Side-chain replacements in an antibody Fv against a hemerythrin domain-containing protein

The starting design was an antibody Fv that sat against an arginine-rich, largely helical surface of a hemerythrin domain-containing protein from a Deltaproteobacteria bacterium. All structures and binding outcomes here were computed, and none was measured.

Target: MRPRLLPTPAAAPSPLQALLDCHERIRRFCGGMLLLCEQPDPDDPRVVNTAERVARYLRVGLALHAQDEDESVTPRLLALALPDELLAALATQQDEHVTIEALRCEVVLGLERVVSHHTALPVVSMGHLTPLLLSHIDAEERLIFPHIPRLPQDEQQAILRELLARRQSP

Starting design: VH: EVQLQQSGAELVKPGASVKLSCKASGYTFTHYIMYWVKQRPGQGPEWIGEINAGTGETKFNEKFKSKATLTVDKSSSTAYIQLSSLTSEDSAVYYCSSIDRLKRGLGGLDYWGQGTTLTVSS VL: DVVMTQTPKFLLVSAGDRVTITCKASQSVGDDIAWYQQKPGQSPKLLIYYAYFRQTGVPDRFTGSGYGTDFTFTISAVQAEDLAVYFCQQDSSSPLTFGGGTKLEIK

The two are predicted to dock like this:
């Protein structure tokens, strides 16, 4: 039976809900990259402003989210008695994080050049990164995240504390 | 450079209506959403509502839905808020703020007008 | 509506002091929090979005943190030009709602 993905009661956020909120932010910034691809004029001030926000999110926010998964979630899931499906999903996640990291760096450099020098937008690398990110977070929500509520409650709260601590030390 | 220029201060009597304006320059007006915000002294701002400058579609905070009417004039790149049935509680500074549709959902409000002071006094 | 309770209402500090301002949301807003600076007689200026991202041109001394219901805004070493009212704003639920503000004064 799949765990429910509904939020916990409003007074106490859960690590699952925090990770889902991060994925919603990823989807919003993917939308931003798609819009930039449709209107790639580097001399338009609104394009430059949007490029700057997307670059900062990719540089900081996406990297922090990858750390949440790689350093806090995956090690704890590996301590459970795991179905083969989850082990395969975690292996795929790790492989995709390598590819996503390479594309993230390429897109960030391109967008930062748009901001600083009004060069052409990196539409090819954004076009590769966007669908990979969207399919990646969909798979995580389907295959990995349902196992987070199986962790003992103290381990779930430790994930949340680690997530918050990463964001307090920019 | 993006600028939002708001109309001058208004002194009006209770029960009257007033129309405040916000003229945009430095960007393509129809690509933006215009927000309106009320701020009374010593208080935080309150979101009144928004209008899509391209389509004319509006969305309101329910608190202000019967108080405020939002319109745009595309030819002059100007957004308007009309406030009706004024009371002393409507005395405030009113701000327009705009957001590029490309940035919708990507955080915060970047561009703000200078504010228009409305005083409702008998 | 999500109620944003901001504390303290006032701070009187010396230049170089560390300032901490908090906002508590009446329900979880995730990380959909922005922080604004409003200098006397001016419109609000966006400083922080998504709880911890600095807007372009905002100095490094301004930081934000938090998740869920409890959020913190910090000025690491206050300067004279930081005299302003600061407020948070949530963007998780309609209507958008703001904190009541914190007036920062410098001795």
């Amino acid at each position: 039976m799949r765990p429910r993905l509904l939020p916990t009661p409003a007074a106490a956020p859960s690590p699952l809900q925090a990770l889902l909120d991060c994925h919603e932010r990823i989807r919003r910034f993917c939308g931003g990259m798609l819009l930039l691809c449709e209107q790639p004029d580097p001399d338009d001030p609104r394009v430059v402003n949007t490029a700057e926000r997307v670059a900062r999110y990719l540089r900081v926010g996406l990297a922090l989210h990858a750390q949440d998964e790689d350093e806090s979630v995956t090690p704890r899931l590996l301590a459970l008695a795991l179905p083969d499906e989850l082990l395969a999903a975690l292996a795929t996640q790790q492989d995709e994080h390598v590819t996503i990291e390479a594309l993230r760096c390429e897109v960030v450099l391109g967008l930062e050049r748009v901001v600083s020098h009004h060069t052409a937008l990196p539409v090819v690398s954004m076009g590769h990164l966007t669908p990979l990110l969207l399919s990646h977070i969909d798979a995580e929500e389907r295959l990995i995240f349902p196992h987070i509520p199986r962790l003992p409650q103290d381990e779930q709260q430790a994930i949340l504390r680690e997530l918050l601590a990463r964001r307090q030390s920019p | 450079e993006v600028q939002l220029q708001q109309s001058g201060a208004e002194l009006v009597k209770p029960g009257a209506s007033v129309k405040l304006s916000c003229k945009a320059s430095g960007y393509t007006f129809t690509h933006y959403i215009m927000y309106w915000v009320k701020q009374r002294p010593g208080q935080g701002p309150e979101w009144i509502g928004e209008i899509n400058a391209g389509t004319g579609e509006t969305k309101f905070n329910e608190k202000f839905k019967s108080k405020a009417t939002l319109t745009v004039d595309k030819s002059s790149s100007t957004a308007y808020i009309q406030l009706s049935s004024l009371t002393s509680e409507d005395s405030a500074v009113y701000y327009c703020s705009s957001i590029d549709r490309l940035k919708r959902g990507l955080g915060g409000l970047d561009y703000w007008g200078q504010g228009t002071t409305l005083t409702v006094s008998s | 509506d999500v109620v944003m309770t901001q504390t303290p209402k006032f701070l009187l500090v010396s230049a170089g002091d560390r300032v901490t301002i908090t906002c508590k949301a009446s329900q979880s807003v995730g990380d959909d929090i922005a922080w604004y600076q409003q200098k006397p007689g001016q419109s609000p200026k966006l400083l922080i979005y998504y709880a911890y991202f600095r807007q372009t041109g905002v100095p490094d001394r301004f930081t934000g943190s938090g998740y869920g219901t409890d959020f913190t805004f910090t000025i690491s070493a206050v300067q004279a030009e930081d005299l302003a009212v600061y407020f948070c704003q949530q963007d998780s639920s309609s209507p958008l709602t703001f904190g009541g503000g914190t007036k920062l004064e410098i001795k």

Binder residues carry H: (heavy chain) or L: (light chain) and are numbered sequentially along each chain; target residues have no prefix. CDR-H3 lay across R28, F29, L35 and the stretch from R46 to R53, with salt bridges from H:D100 to R46 and H:D110 to R53. In CDR-L1, L:D31 paired with R25, and L:D32 with R25 and R28. Aromatic residues of CDR-L2 and the nearby framework covered F29, Y57, V60, L64 and L164.

1. When L:R54→N was introduced into CDR-L2, binding was predicted to weaken. The arginine had hydrogen-bonded to R56 through its backbone, and the variant could not be placed reliably on the target. Asparagine has the same backbone groups, so that contact alone did not explain the loss. The starting design remained the running best.

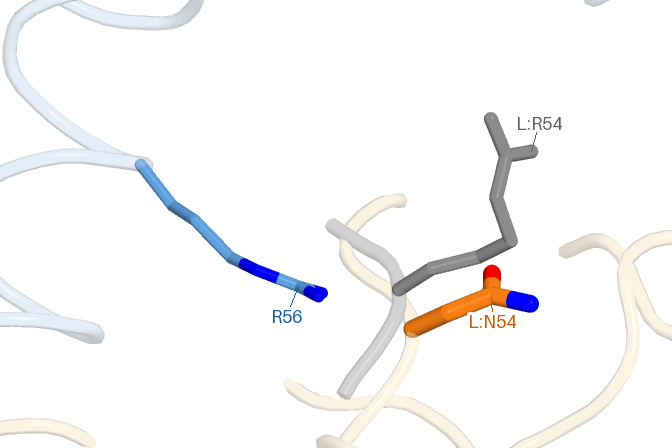
L:R54→N beside R56, with the old side chain in gray, the new one in orange and target residues in blue. Here and below, any dashes link polar atoms that lie close in one sampled model; the text follows the consensus of the predictions, so the two can differ.

2. As a variant of the running best, H:L102→F was a stronger predicted binder. Leucine at this CDR-H3 position had touched L35, whereas phenylalanine also reached Q39 and R46. The larger ring probably covered more of the patch in this setting. The replacement was carried forward.

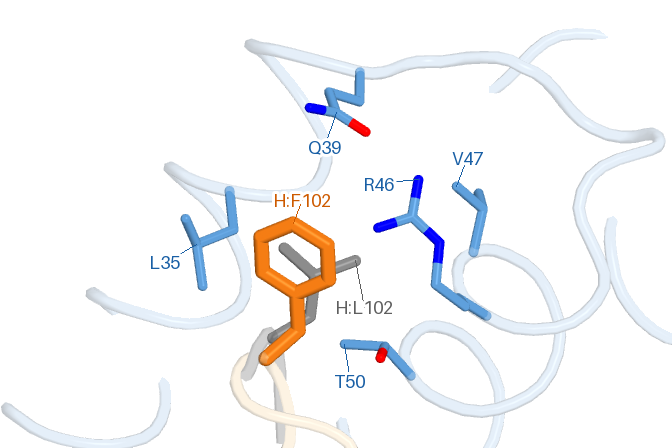
H:L102→F with L35, Q39, R46, V47 and T50.

3. The L:D32→P + L:Y52→F variant showed far poorer predicted binding and had no reliable pose. L:D32 had formed salt bridges with R25 and R28, while L:Y52 had rested against R167 and hydrogen-bonded to it. Proline removed a charge and restricted the backbone, and phenylalanine removed a hydroxyl. Either could have been responsible, and neither was kept.

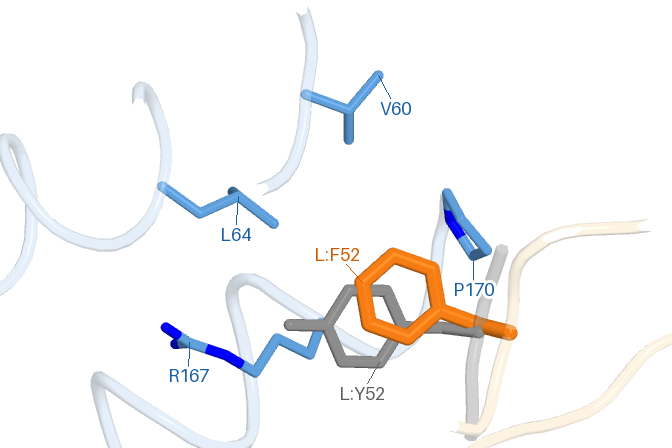
L:Y52→F with V60, L64, R167 and P170.

4. With H:D110→T introduced into CDR-H3, binding was expected to weaken sharply. The aspartate had formed a salt bridge with R53, which neutral threonine cannot do. The variant's placement was uncertain, suggesting that this charge pair helped anchor the Fv. Aspartate stayed.

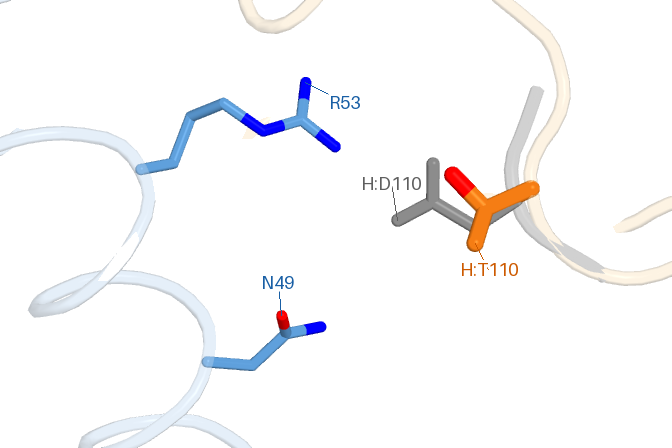
H:D110→T, laid onto the earlier design's pose, with N49 and R53.

5. Relative to the running best, H:K103→R + H:G107→A was a weaker predicted binder. In CDR-H3, arginine kept a positive charge near R53 and lost the lysine's contact with N49, while alanine preserved the backbone hydrogen bond to R53. H:H31 and H:F102 lost touch with R46, although H:Y32 met it. The loop may have been displaced, and the pair was dropped.

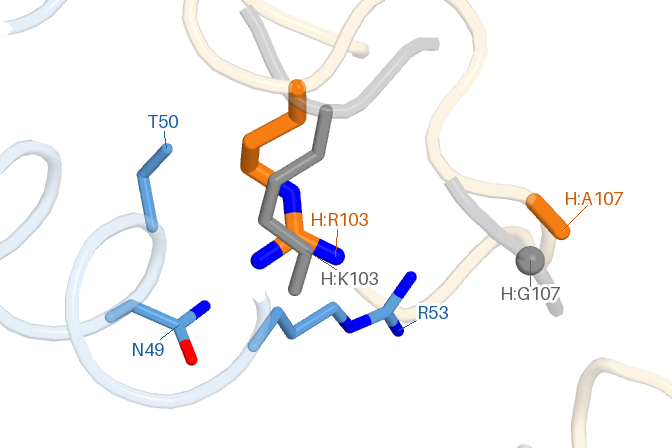
H:K103→R + H:G107→A with N49, T50 and R53.

6. The L:Y52→W + L:F53→Y variant showed much poorer computed binding, with no dependable pose. L:Y52 had engaged R167, and L:F53 had lain against R56, Y57, V60 and G61. A bulkier ring or an added hydroxyl may have fitted this surface badly, but their effects were not separated. Both original residues stayed.

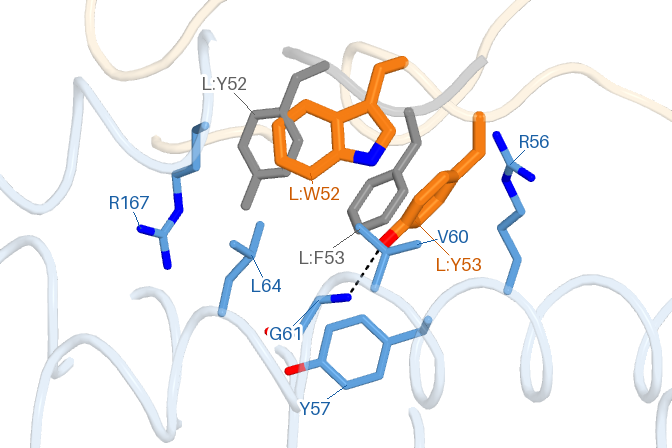
L:Y52→W + L:F53→Y with R56, Y57, V60, G61, L64 and R167.

7. When H:D110→S was introduced, binding was predicted to weaken greatly. The pairing with R53 was again removed and the pose became uncertain. Unbranched serine fared like threonine, pointing to the missing carboxylate rather than side-chain shape. The replacement was discarded.

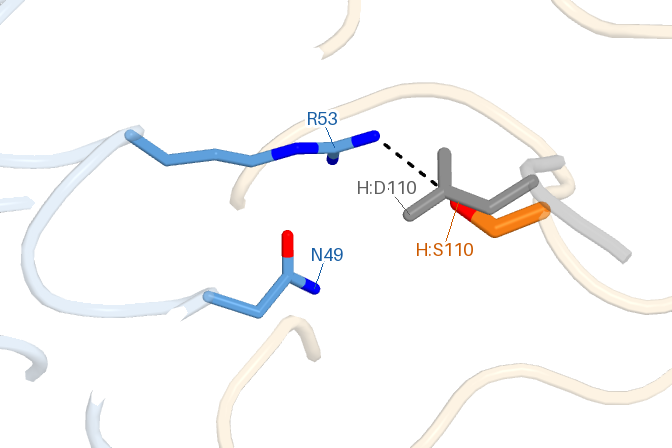
H:D110→S with N49 and R53.

8. As a variant of the running best, H:K103→S + L:D31→E was a stronger predicted binder. Serine removed a positive charge beside R53 and hydrogen-bonded to T50. The longer glutamate kept the salt bridge to R25 and also reached R167. The pose shifted, bringing L:Y49 into a hydrogen bond with R56 and L:Y50 against Y57. Both replacements plausibly suited the basic surface, and they were carried forward together.

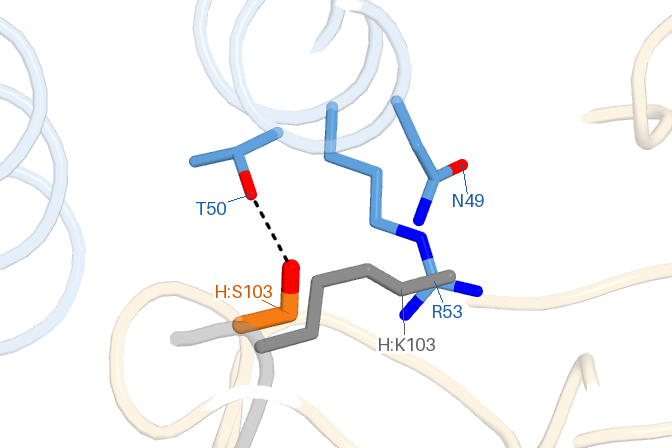
H:K103→S with N49, T50 and R53.

9. The H:G105→E + H:G107→Y variant showed far poorer predicted binding. Glutamate only grazed R28, as glycine had. Tyrosine gained contact with F29 and R53, but the pose moved and L:Y52 left V60 and P170. Extra bulk in CDR-H3 may have disturbed the fit elsewhere. Both glycines were retained.

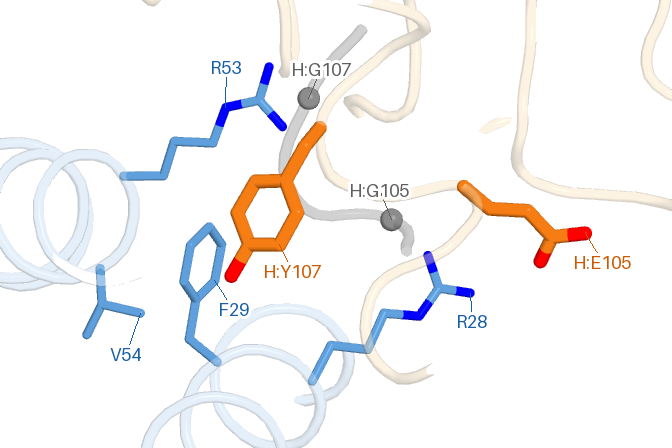
H:G105→E + H:G107→Y with R28, F29, R53 and V54.

10. When H:F102→L + H:L109→I was introduced, binding was predicted to improve. Phenylalanine had by then been touching L35, Q39 and T50; leucine met L35, R46 and V47, and H:S103 gained a backbone hydrogen bond to T50. Position H:109 had no lasting target contact with either residue. This reversed trial 2, so the preferred size at H:102 may have depended on its neighbors, or isoleucine may have helped indirectly. The pair entered the running best.

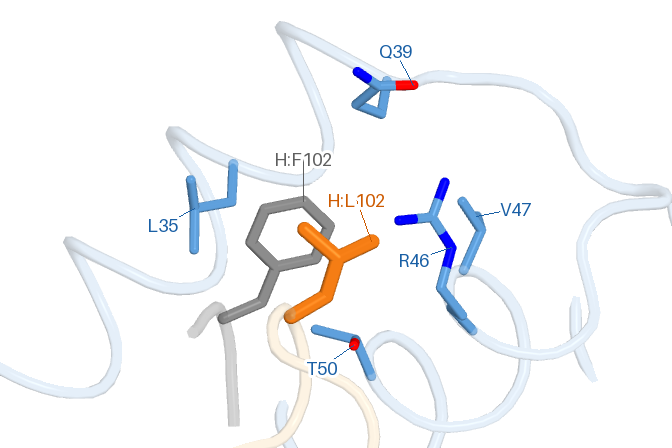
H:F102→L with L35, Q39, R46, V47 and T50.

11. Against the running best, H:S103→R + H:D110→L was a far weaker predicted binder. Arginine kept a hydrogen bond to N49 but lost serine's bonds to T50 and put positive charge back near R53. Leucine gave up the aspartate's links to N49 and R53. Both changes probably worsened the charge balance there, and neither was kept.

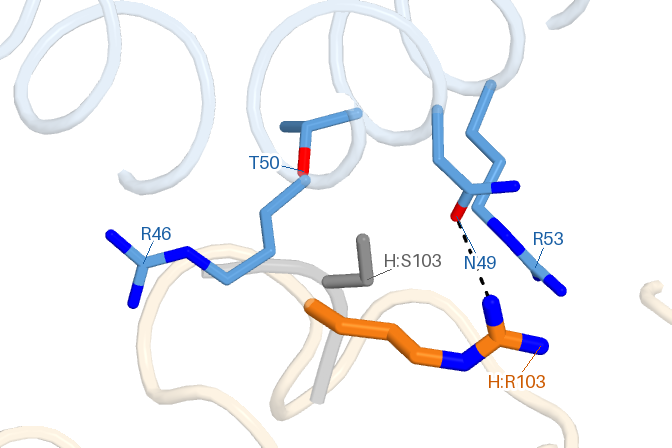
H:S103→R with R46, N49, T50 and R53.

12. The H:G105→D variant showed poorer predicted binding. Glycine had hydrogen-bonded to R28 through its backbone; aspartate lay against R28 without that bond and formed no salt bridge. Like the glutamate of trial 9, it found no charge partner, and the loop may have needed glycine's flexibility. Glycine stayed.

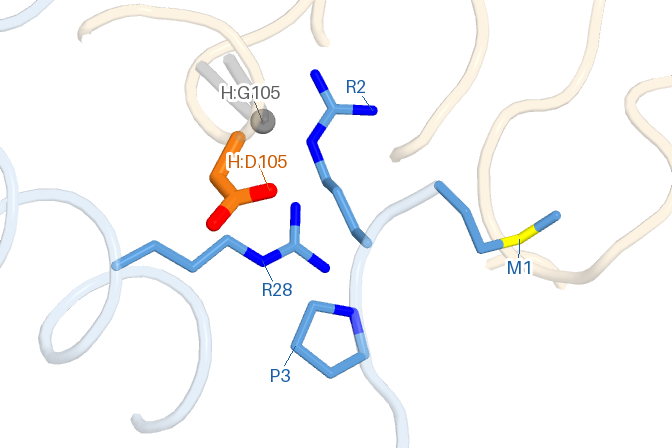
H:G105→D with M1, R2, P3 and R28.

13. With H:G107→D introduced, binding was expected to weaken markedly. Glycine had only brushed R53, whereas aspartate formed a salt bridge with it, yet H:S103 lost its backbone hydrogen bond to T50. Alanine, tyrosine and aspartate had all appeared here in weaker predicted binders, suggesting that the loop accommodated side chains poorly at this position. The replacement was dropped.

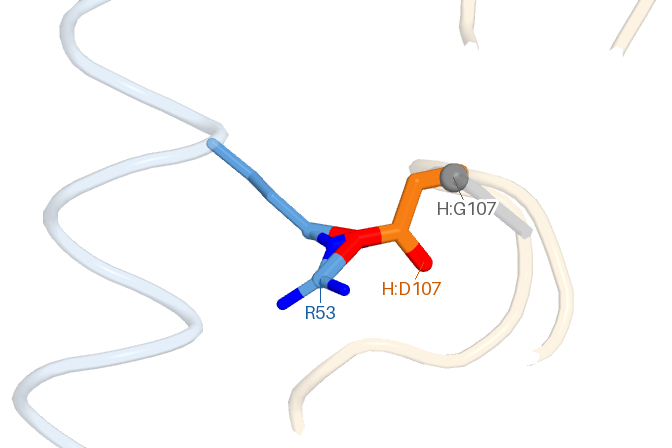
H:G107→D beside R53.

14. As a variant of the running best, H:D110→P + L:Y49→K was a much weaker predicted binder and had no trustworthy pose. Proline removed the carboxylate that engaged N49 and R53. The framework tyrosine had leaned on R53 and hydrogen-bonded to R56, and lysine probably faced repulsion from these arginines. Because losing H:D110 was costly by itself, the lysine's share was unknown. Neither was kept.

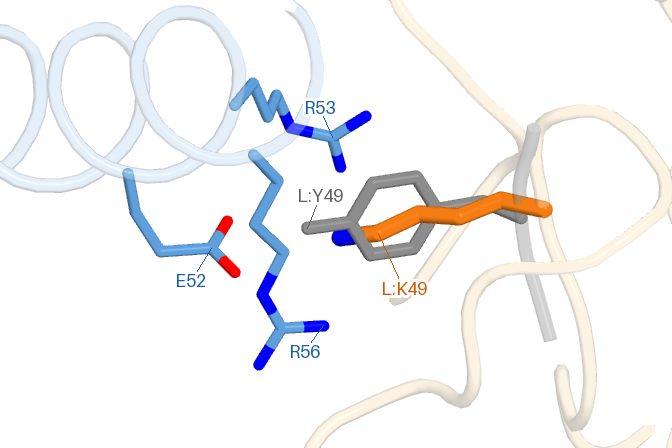
L:Y49→K with E52, R53 and R56.

15. The H:R104→Y + L:S94→Y variant showed better predicted binding. Neither original residue, in CDR-H3 or CDR-L3, had made lasting contact with the target. H:Y104 now touched M1 and L:Y94 touched R4, both in the N-terminal loop, and H:G107 regained its backbone hydrogen bond to R53. The wider interface and reduced positive charge may both have helped. The pair was carried forward.

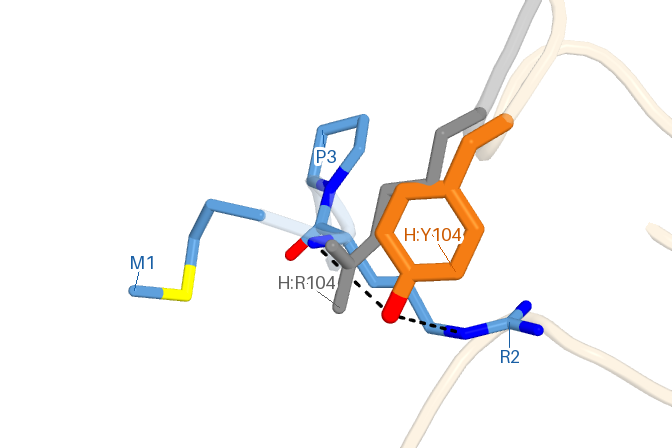
H:R104→Y with M1, R2 and P3.

16. When H:D100→T + L:D32→N was introduced, binding was predicted to weaken severely. Threonine still touched R46 but lost the hydrogen bond to N49. Asparagine offered only a hydrogen bond to R25 in place of salt bridges to R25 and R28, and H:S103 loosened its hold on T50. Removing negative charge probably hurt against this basic surface. The pair was discarded.

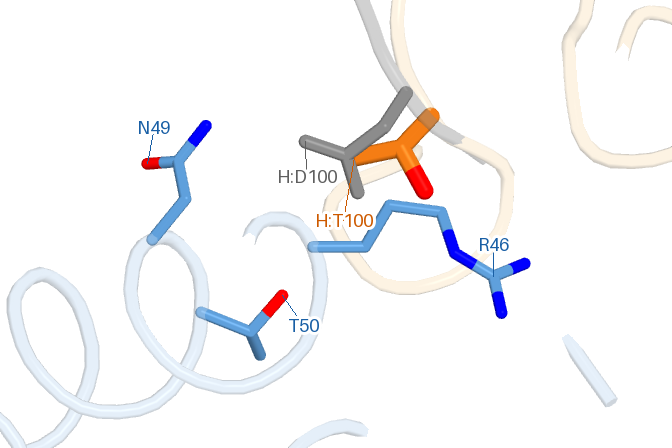
H:D100→T with R46, N49 and T50.

The overall best was the design from trial 15, with a confidently modelled interface and far better predicted binding than the start. It carried H:K103→S + H:R104→Y + H:L109→I + L:D31→E + L:S94→Y, with H:102 restored to leucine.

Final design: VH: EVQLQQSGAELVKPGASVKLSCKASGYTFTHYIMYWVKQRPGQGPEWIGEINAGTGETKFNEKFKSKATLTVDKSSSTAYIQLSSLTSEDSAVYYCSSIDRLSYGLGGIDYWGQGTTLTVSS VL: DVVMTQTPKFLLVSAGDRVTITCKASQSVGEDIAWYQQKPGQSPKLLIYYAYFRQTGVPDRFTGSGYGTDFTFTISAVQAEDLAVYFCQQDSSYPLTFGGGTKLEIK

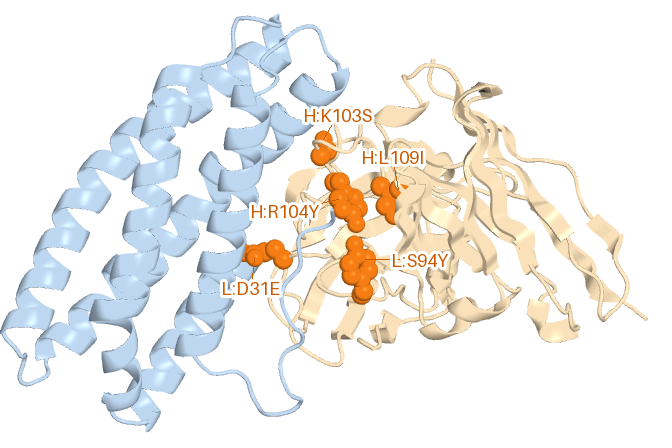
The final complex, with the target in pale blue, the binder in pale orange and side chains that differ from the start as orange spheres.

The predictions favored a binder that met this target's arginines with well-placed carboxylates: H:D110 at R53, the best-supported requirement, L:D32 at R25 and R28, and L:E31 at R25 and R167. Around N49 and T50, they favored hydrogen bonding from H:D100 and a small polar residue at H:103. A hydrophobic side chain at H:102 suited L35, and H:L106 covered F29. The aromatic residues L:Y49, L:Y50, L:Y52 and L:F53 lined the surface from R53 to V60, while tyrosines at H:104 and L:94, tested only together, extended the interface to the N-terminus.

The predictions argued against removing those carboxylates, placing positive charge near R53, replacing L:R54 with asparagine, or enlarging L:Y52 and L:F53 together. They also favored glycine at H:105 and H:107, where even an acidic side chain beside a target arginine weakened modelled binding.